Side-chain replacements in a nanobody against a bacterial DUF4258 protein

The site on this bacterial DUF4258 domain-containing protein posed a problem of mixed chemistry. Nonpolar side chains on its strands and loops lay among acidic and basic ones, so a binder had to cover greasy surface while compensating any charged groups it deprived of water. Every structure and outcome here was computed, and the rankings reflect predictions about the interface, not measurements of affinity.

Target sequence: MDCQNLVFSSHAIQQMFLRRISKNEVQAVVAYGEVIDQRPDDTPFPSYLLLYIVGGQPLHVVFSYDESTDTGYVVTAYIPDPRIWQDDFRTRR

Starting nanobody: QVQLVESGGALVQPGGSLRLSCAASGFTSGDYNMKWYRQAPGKEREWVAGIFIDEGATKYEDSVKGRFTISRDDARNTVYLQMNSLKPEDTAVYYCAKADWEGNGDYNEYWGQGTQVTVSS

Residues are numbered sequentially along each chain, not by an antibody scheme. In the starting model, the binder's CDR3 lay across the target's strands, while CDR1, CDR2 and the framework met the target loop around Asp42, Thr43 and Pro44. A script chose the replacements, and each mutant was made from, and compared with, the best design so far, called the incumbent.

Mutant 1. F52Y+G105P+Y107N scored far below the starting design. Binder Phe52 had rested on target Pro44, the Gly105 backbone had hydrogen-bonded to target Tyr78, and Tyr107 had lain against target Arg39 and Asp42. Proline restricts the backbone and asparagine lacks a ring, but no reliable pose emerged to show what mattered.

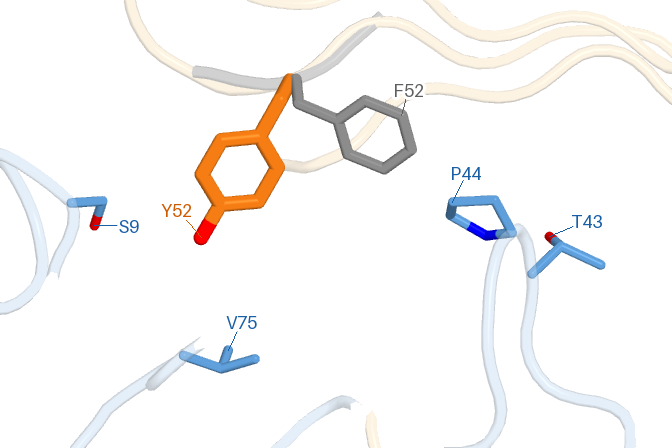
F52Y is laid onto the earlier pose near target Thr43, Pro44 and Val75, with the old side chain gray, the new one orange and target residues blue. The close-ups each come from a single predicted structure, whose polar contacts are dashed; the text follows the consensus of the predictions, so the two can differ.

Mutant 2. K35T+I53Y+G105L was predicted to bind far worse. Binder Lys35 had formed a salt bridge with target Asp42, which threonine cannot do, and Ile53 had touched target His11. The mutant could not be placed with confidence, so lost charge pairing or crowding at position 105 remained conjecture.

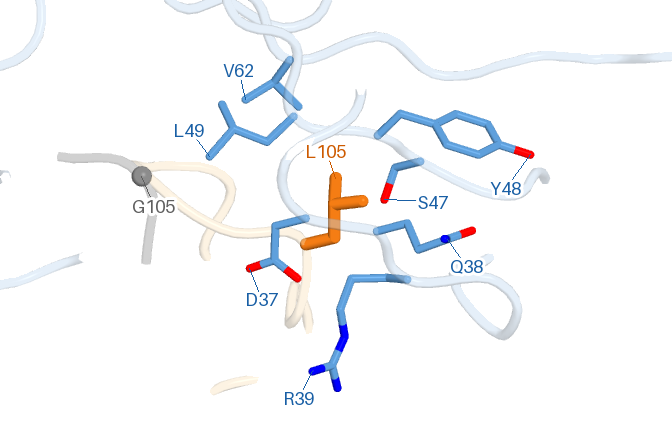
G105L is laid onto the earlier pose near target Asp37, Arg39 and Leu49.

Mutant 3. G105Y+Y107Q scored below the incumbent. It put bulk at a flexible point in CDR3 and removed the binder ring that had covered target Arg39 and Asp42. Either might have been costly, but the new pose was too uncertain to tell.

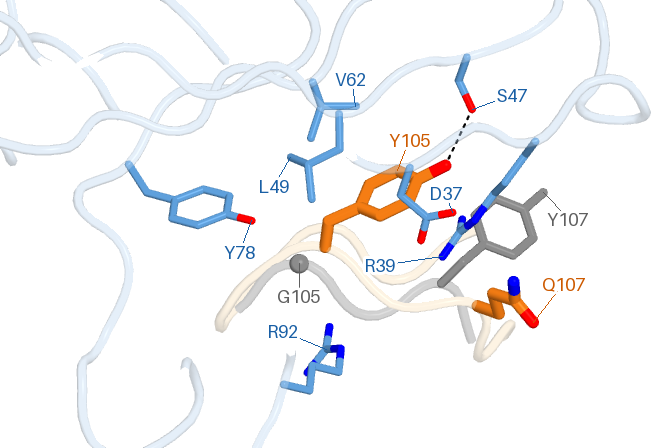
G105Y+Y107Q is shown with target Asp37, Arg39 and Tyr78.

Mutant 4. With F52L+N104Y, the modelled interface deteriorated. Binder Phe52 had contacted target Pro44, and the backbone of binder Asn104 had hydrogen-bonded to target Trp85. No dependable pose was available to explain the decline, and the starting design remained the incumbent.

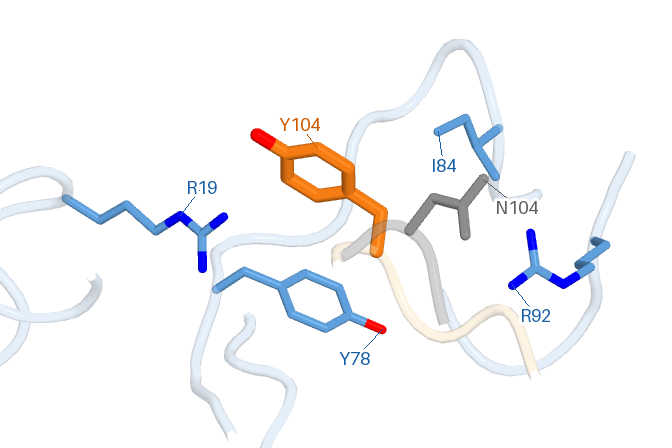
N104Y is shown with target Tyr78, Ile84 and Arg92.

Mutant 5. E55N+G103E was predicted to bind better and became the incumbent. Where binder Gly103 had only grazed target Tyr78, Glu103 formed a salt bridge with target Arg19 and hydrogen bonds to His11 and Thr76. Binder position 55 gave up its hydrogen bond to target Ser10. A carboxylate suits such basic and polar neighbours, making Glu103 the likelier contributor, although it was not tested alone.

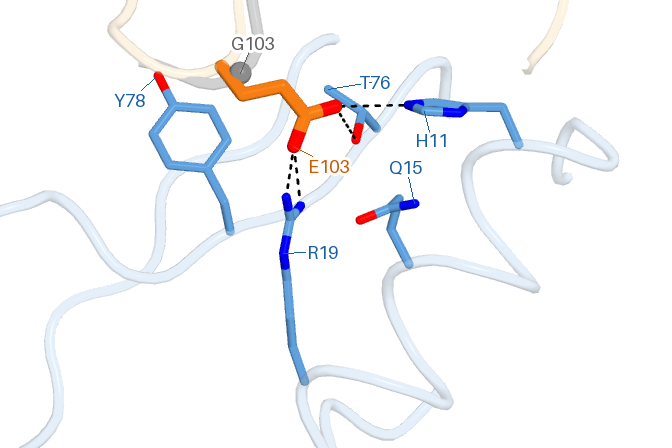
G103E is shown with target His11, Arg19 and Thr76.

Mutant 6. G30T+A99Q+E103H scored below the new incumbent. Binder His103 still hydrogen-bonded to target His11 but lost Arg19 and Thr76, as might be expected of a largely neutral ring replacing an acid. Binder positions 30 and 99 made little contact before or after.

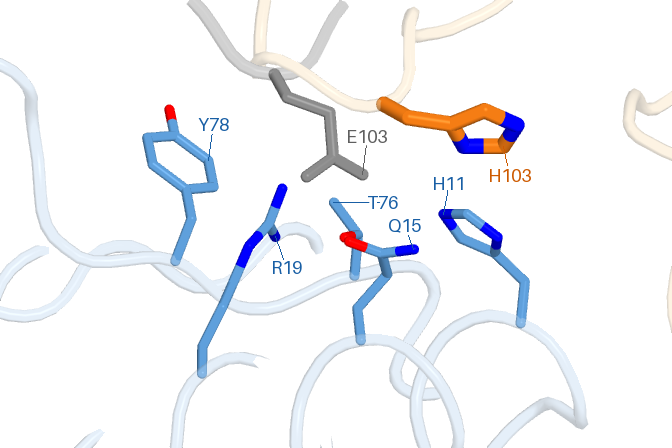
E103H is shown with target His11, Arg19 and Thr76.

Mutant 7. D106L+Y107K was predicted to bind worse. Binder Leu106 could not keep the salt bridge to target Arg92. Binder Lys107 found a new one with target Asp37 but abandoned the tyrosine's contacts with Asp42. The new charge pair apparently did not repay the losses.

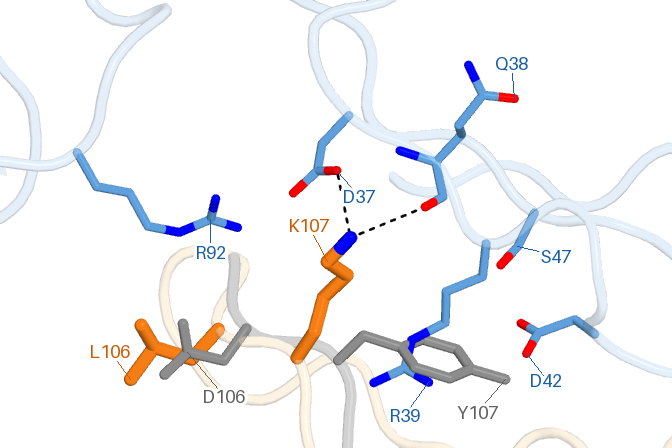
D106L+Y107K is shown with target Asp37, Asp42 and Arg92.

Mutant 8. Under G30S+K35R+E103D, the modelled interface deteriorated. Binder Arg35 preserved the salt bridge to target Asp42, and Ser30 made no lasting contact. Binder Asp103 still paired with target Arg19 but lost His11 and Thr76, suggesting that the shorter acid fitted less well here.

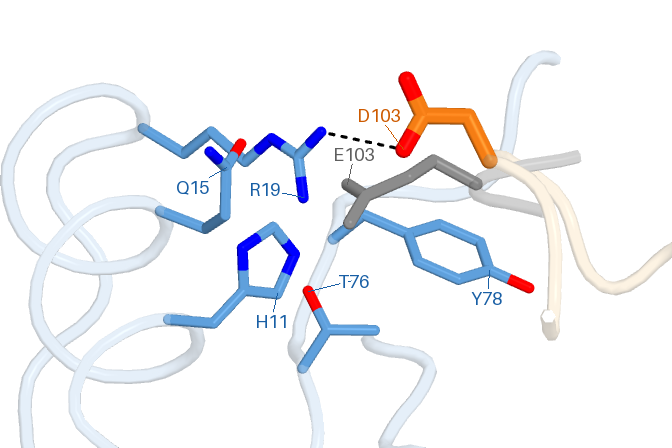
E103D is shown with target His11, Arg19 and Thr76.

Mutant 9. W101Q alone scored below the incumbent. Binder Trp101 had spread across target Asp37, Arg39, Ser47, Leu49 and Val62. Glutamine hydrogen-bonded to target Asp42 and Ser47 but packed only against Val62. This patch of strands seemed to favor a broad aromatic surface over extra polar bonds.

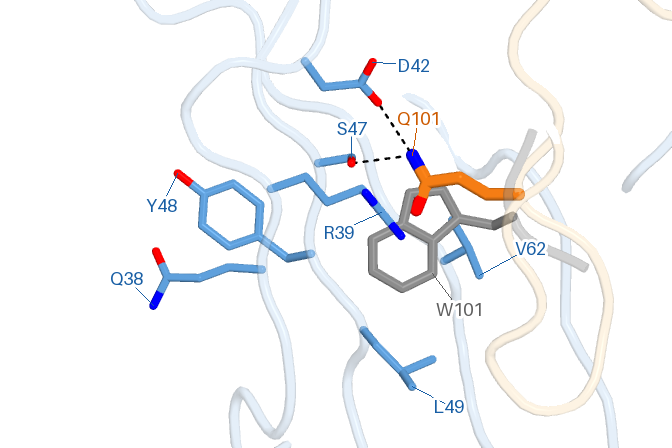
W101Q is shown with target Ser47, Leu49 and Val62.

Mutant 10. With F52L+N104G+D106R, the modelled interface improved, and all three were carried forward. Binder Leu52 kept target Pro44 and Tyr73 and exchanged Ser64 and Val75 for Phe45, a suitably nonpolar neighbour. Binder Gly104 retained a backbone hydrogen bond to target Arg92, while Arg106 replaced a salt bridge to that residue with a nearby like charge. The contacts did not clearly explain the gain, and F52L had been part of a losing combination in mutant 4.

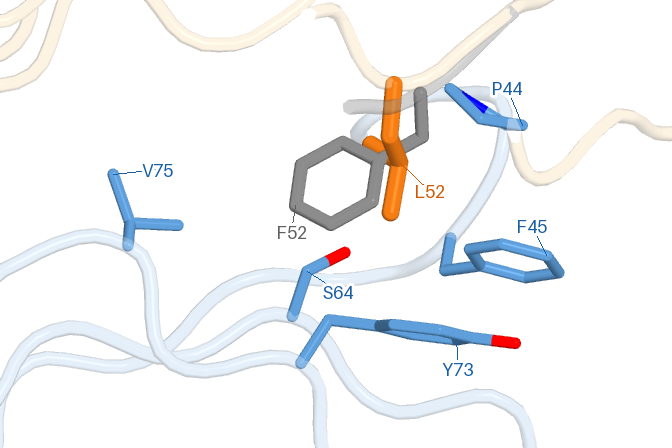
F52L is shown with target Pro44, Phe45 and Tyr73.

Mutant 11. Y32K+N33S+G104A scored above the incumbent and took its place. Binder Lys32 made a salt bridge to target Asp42 where tyrosine had offered a hydrogen bond. Binder Ser33 let go of Asp42 but kept the bond to the target's Thr43 backbone, and Ala104 traded the bond to target Arg92 for packing against Ile84. A second lysine at the acidic loop plausibly helped, though its effect was not isolated.

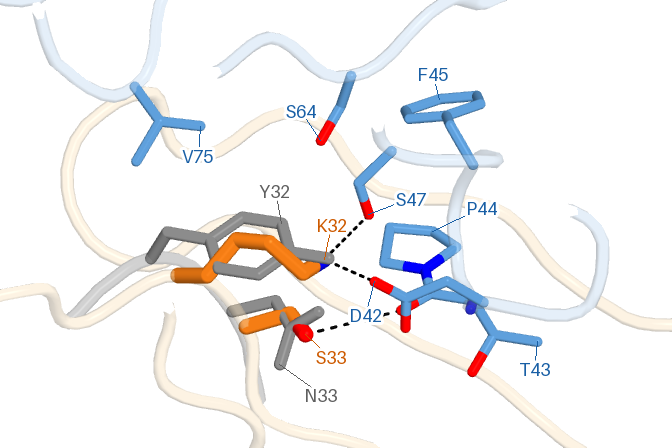
Y32K+N33S is shown with target Asp42, Thr43 and Ser47.

Mutant 12. S33N+E102D+E103G was predicted to bind far worse. Binder position 103 lost its bonds to target Arg19, Thr76 and Tyr78, while Asn33 and Asp102 only brushed the target. The salt bridge from binder Lys32 to target Asp42 also disappeared, so two polar patches appeared to suffer together.

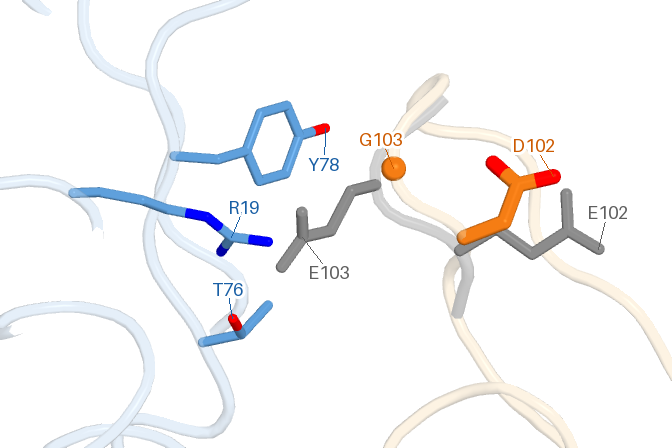
E102D+E103G is shown with target Arg19, Thr76 and Tyr78.

Mutant 13. The single replacement A104N was predicted to bind better and was kept. Binder Asn104, the residue present at the start, maintained alanine's packing against target Ile84 and regained the backbone hydrogen bond to Arg92. Binder Arg106 now also leaned on that arginine. Since the bond involved backbone, asparagine may have helped by settling the loop's shape.

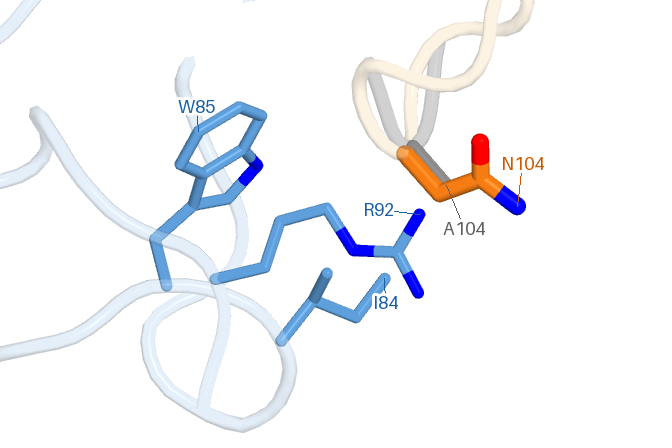
A104N is shown with target Ile84, Trp85 and Arg92.

Mutant 14. K35R+L52F+E103D made the modelled interface deteriorate sharply. Binder Phe52 kept target Tyr73 and gained Val75 but left Pro44, Phe45 and Ser64, and binder Arg35 held target Thr43 less fully. Binder Asp103 reached target His11, Arg19 and Thr76 but lost Tyr78, so short reach was no general explanation for aspartate. Framework Tyr37 and Trp47 also lost contacts, suggesting a loosened hold on the target loop.

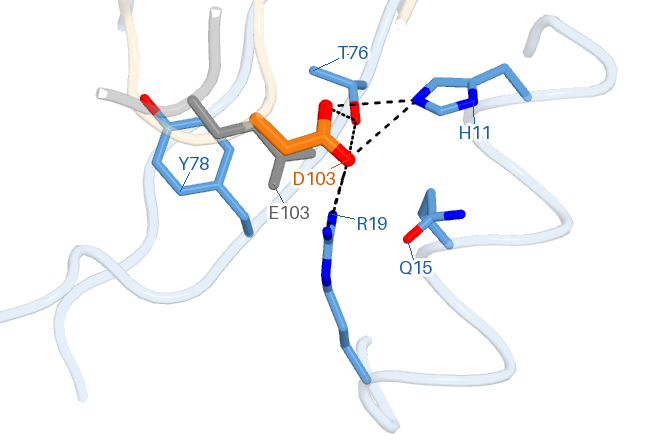
E103D is shown with target His11, Arg19, Thr76 and Tyr78.

Mutant 15. N55F+N104S scored about level with the incumbent and was not retained. Binder Phe55 extended beyond target Tyr73 to Val7, Phe8 and Ser9, and binder Ser104 added a hydrogen bond to target Arg92. Losses elsewhere, including binder Trp47 against target Pro44, may have offset these additions.

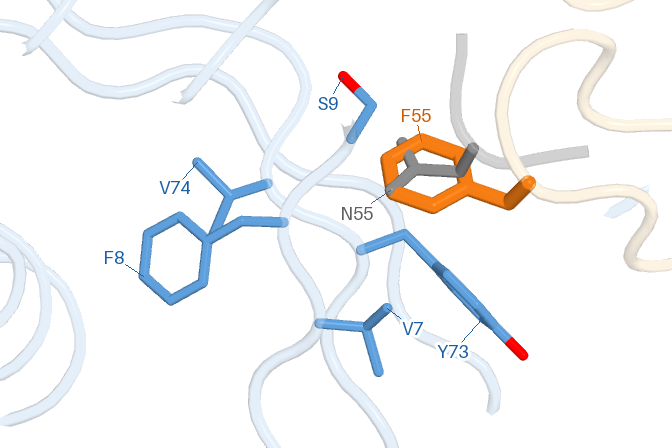
N55F is shown with target Val7, Phe8, Ser9 and Tyr73.

Mutant 16. D31V by itself scored far below the incumbent. Binder Asp31 had scarcely reached target Val75, and valine made no stable contact, so the local contacts did not explain the drop. Binder Tyr37 and Trp47 lost contacts with target Thr43 and Pro44, respectively, hinting that the aspartate supported the binding geometry indirectly.

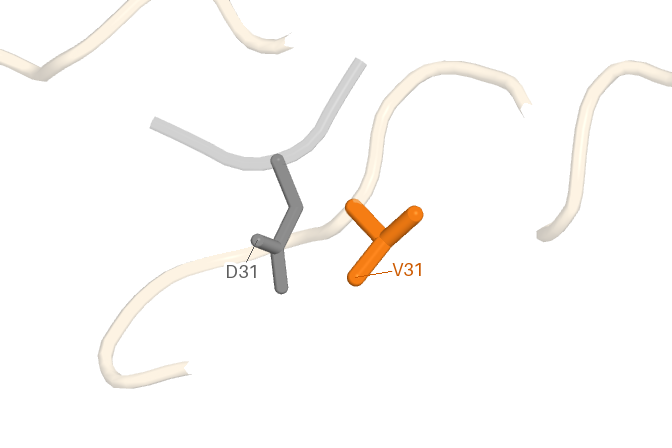
D31V is shown with no target residue close enough to be drawn.

Mutant 17. S33Y+G105Y+Y107S was predicted to bind far worse. Binder Ser33 had bonded to the target's Thr43 backbone, Gly105 had skimmed the surface, and Tyr107 had covered target Arg39 and Asp42. Crowding at two small residues and loss of the ring were plausible causes, but no trustworthy pose resulted.

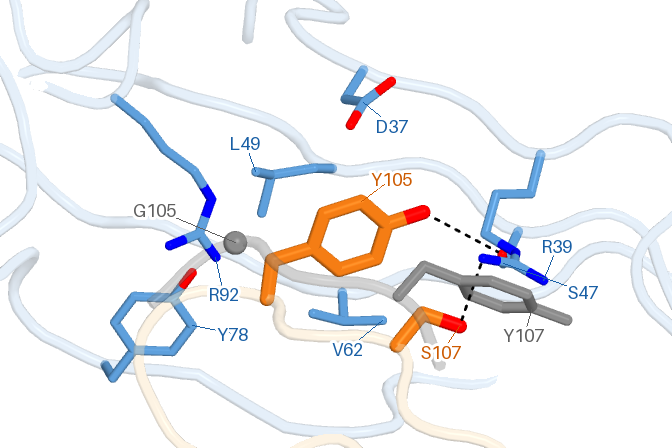
G105Y+Y107S is shown with target Asp37, Arg39 and Tyr78.

Mutant 18. With L52H+N55D+E102D, the modelled interface deteriorated greatly. Binder His52 kept target Pro44 and Phe45 but lost Ser64 and Tyr73, while binder positions 55 and 102 made the same contacts as before. Binder Lys32 lost its salt bridge and packing. A polar ring on a largely nonpolar patch may have disturbed its neighbours.

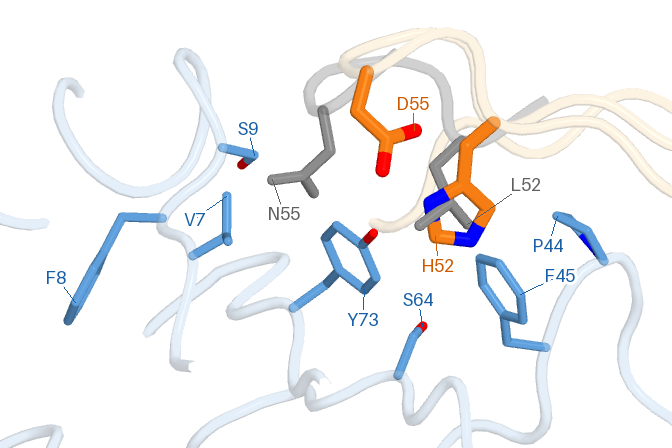
L52H+N55D is shown with target Pro44, Phe45, Ser64 and Tyr73.

Mutant 19. S33G+N104H+G105L scored far below the incumbent. Binder Gly33 lost the bond to target Thr43, His104 kept target Ile84 but lost Arg92, and Leu105 made almost no contact. Binder Glu103 left target Arg19 and Thr76 for Asp81, Ile84 and Trp85, suggesting that the added bulk had rearranged CDR3.

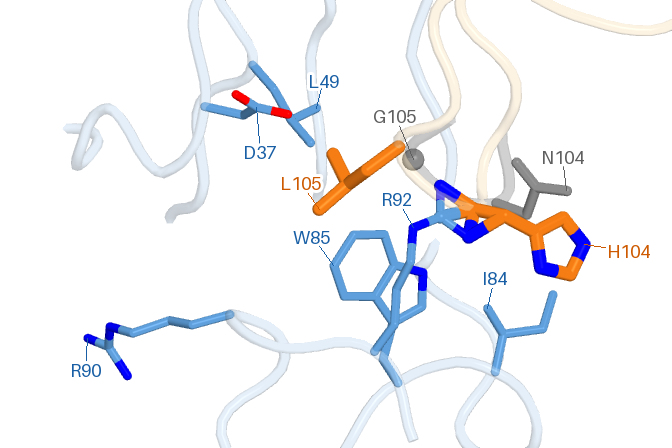
N104H+G105L is shown with target Ile84, Trp85 and Arg92.

The best design overall was mutant 13, which differed from the start by Y32K+N33S+F52L+E55N+G103E+D106R. It was predicted to bind far better than the start, and its interface was modelled with confidence.

Final sequence: QVQLVESGGALVQPGGSLRLSCAASGFTSGDKSMKWYRQAPGKEREWVAGILIDNGATKYEDSVKGRFTISRDDARNTVYLQMNSLKPEDTAVYYCAKADWEENGRYNEYWGQGTQVTVSS

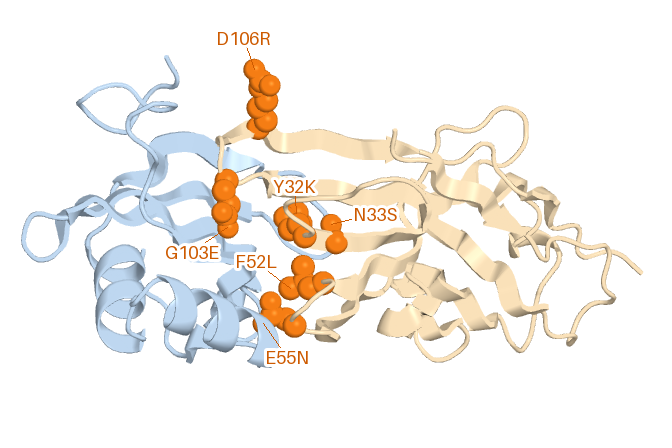
The final complex is shown with the target pale blue, the binder pale orange and the side chains that differ from the start as orange spheres.

The predictions favored a binder that surrounded target Asp42 and Thr43 with positive charges and hydrogen-bond donors, supplied by Lys32, Ser33, Lys35 and Tyr37. Next to these they favored nonpolar cover, with binder Trp47 on target Pro44 and binder Leu52 among target Pro44, Phe45 and Tyr73. In CDR3 they favored the broad ring of Trp101 over the target's strands, a glutamate at 103 facing target Arg19 and Thr76, a small polar residue at 104 beside target Ile84 and Arg92, and Tyr107 against target Arg39 and Asp42.

Single replacements supported only binder Asp31, Trp101 and Asn104; the other preferences were inferred from combinations and contacts. With that caution, the predictions argued against giving up the binder's rings at 101 or 107, shortening or removing the acid at 103, or putting proline or a bulky residue in place of Gly105. They also argued against valine for Asp31, a position that mattered even though it hardly met the target.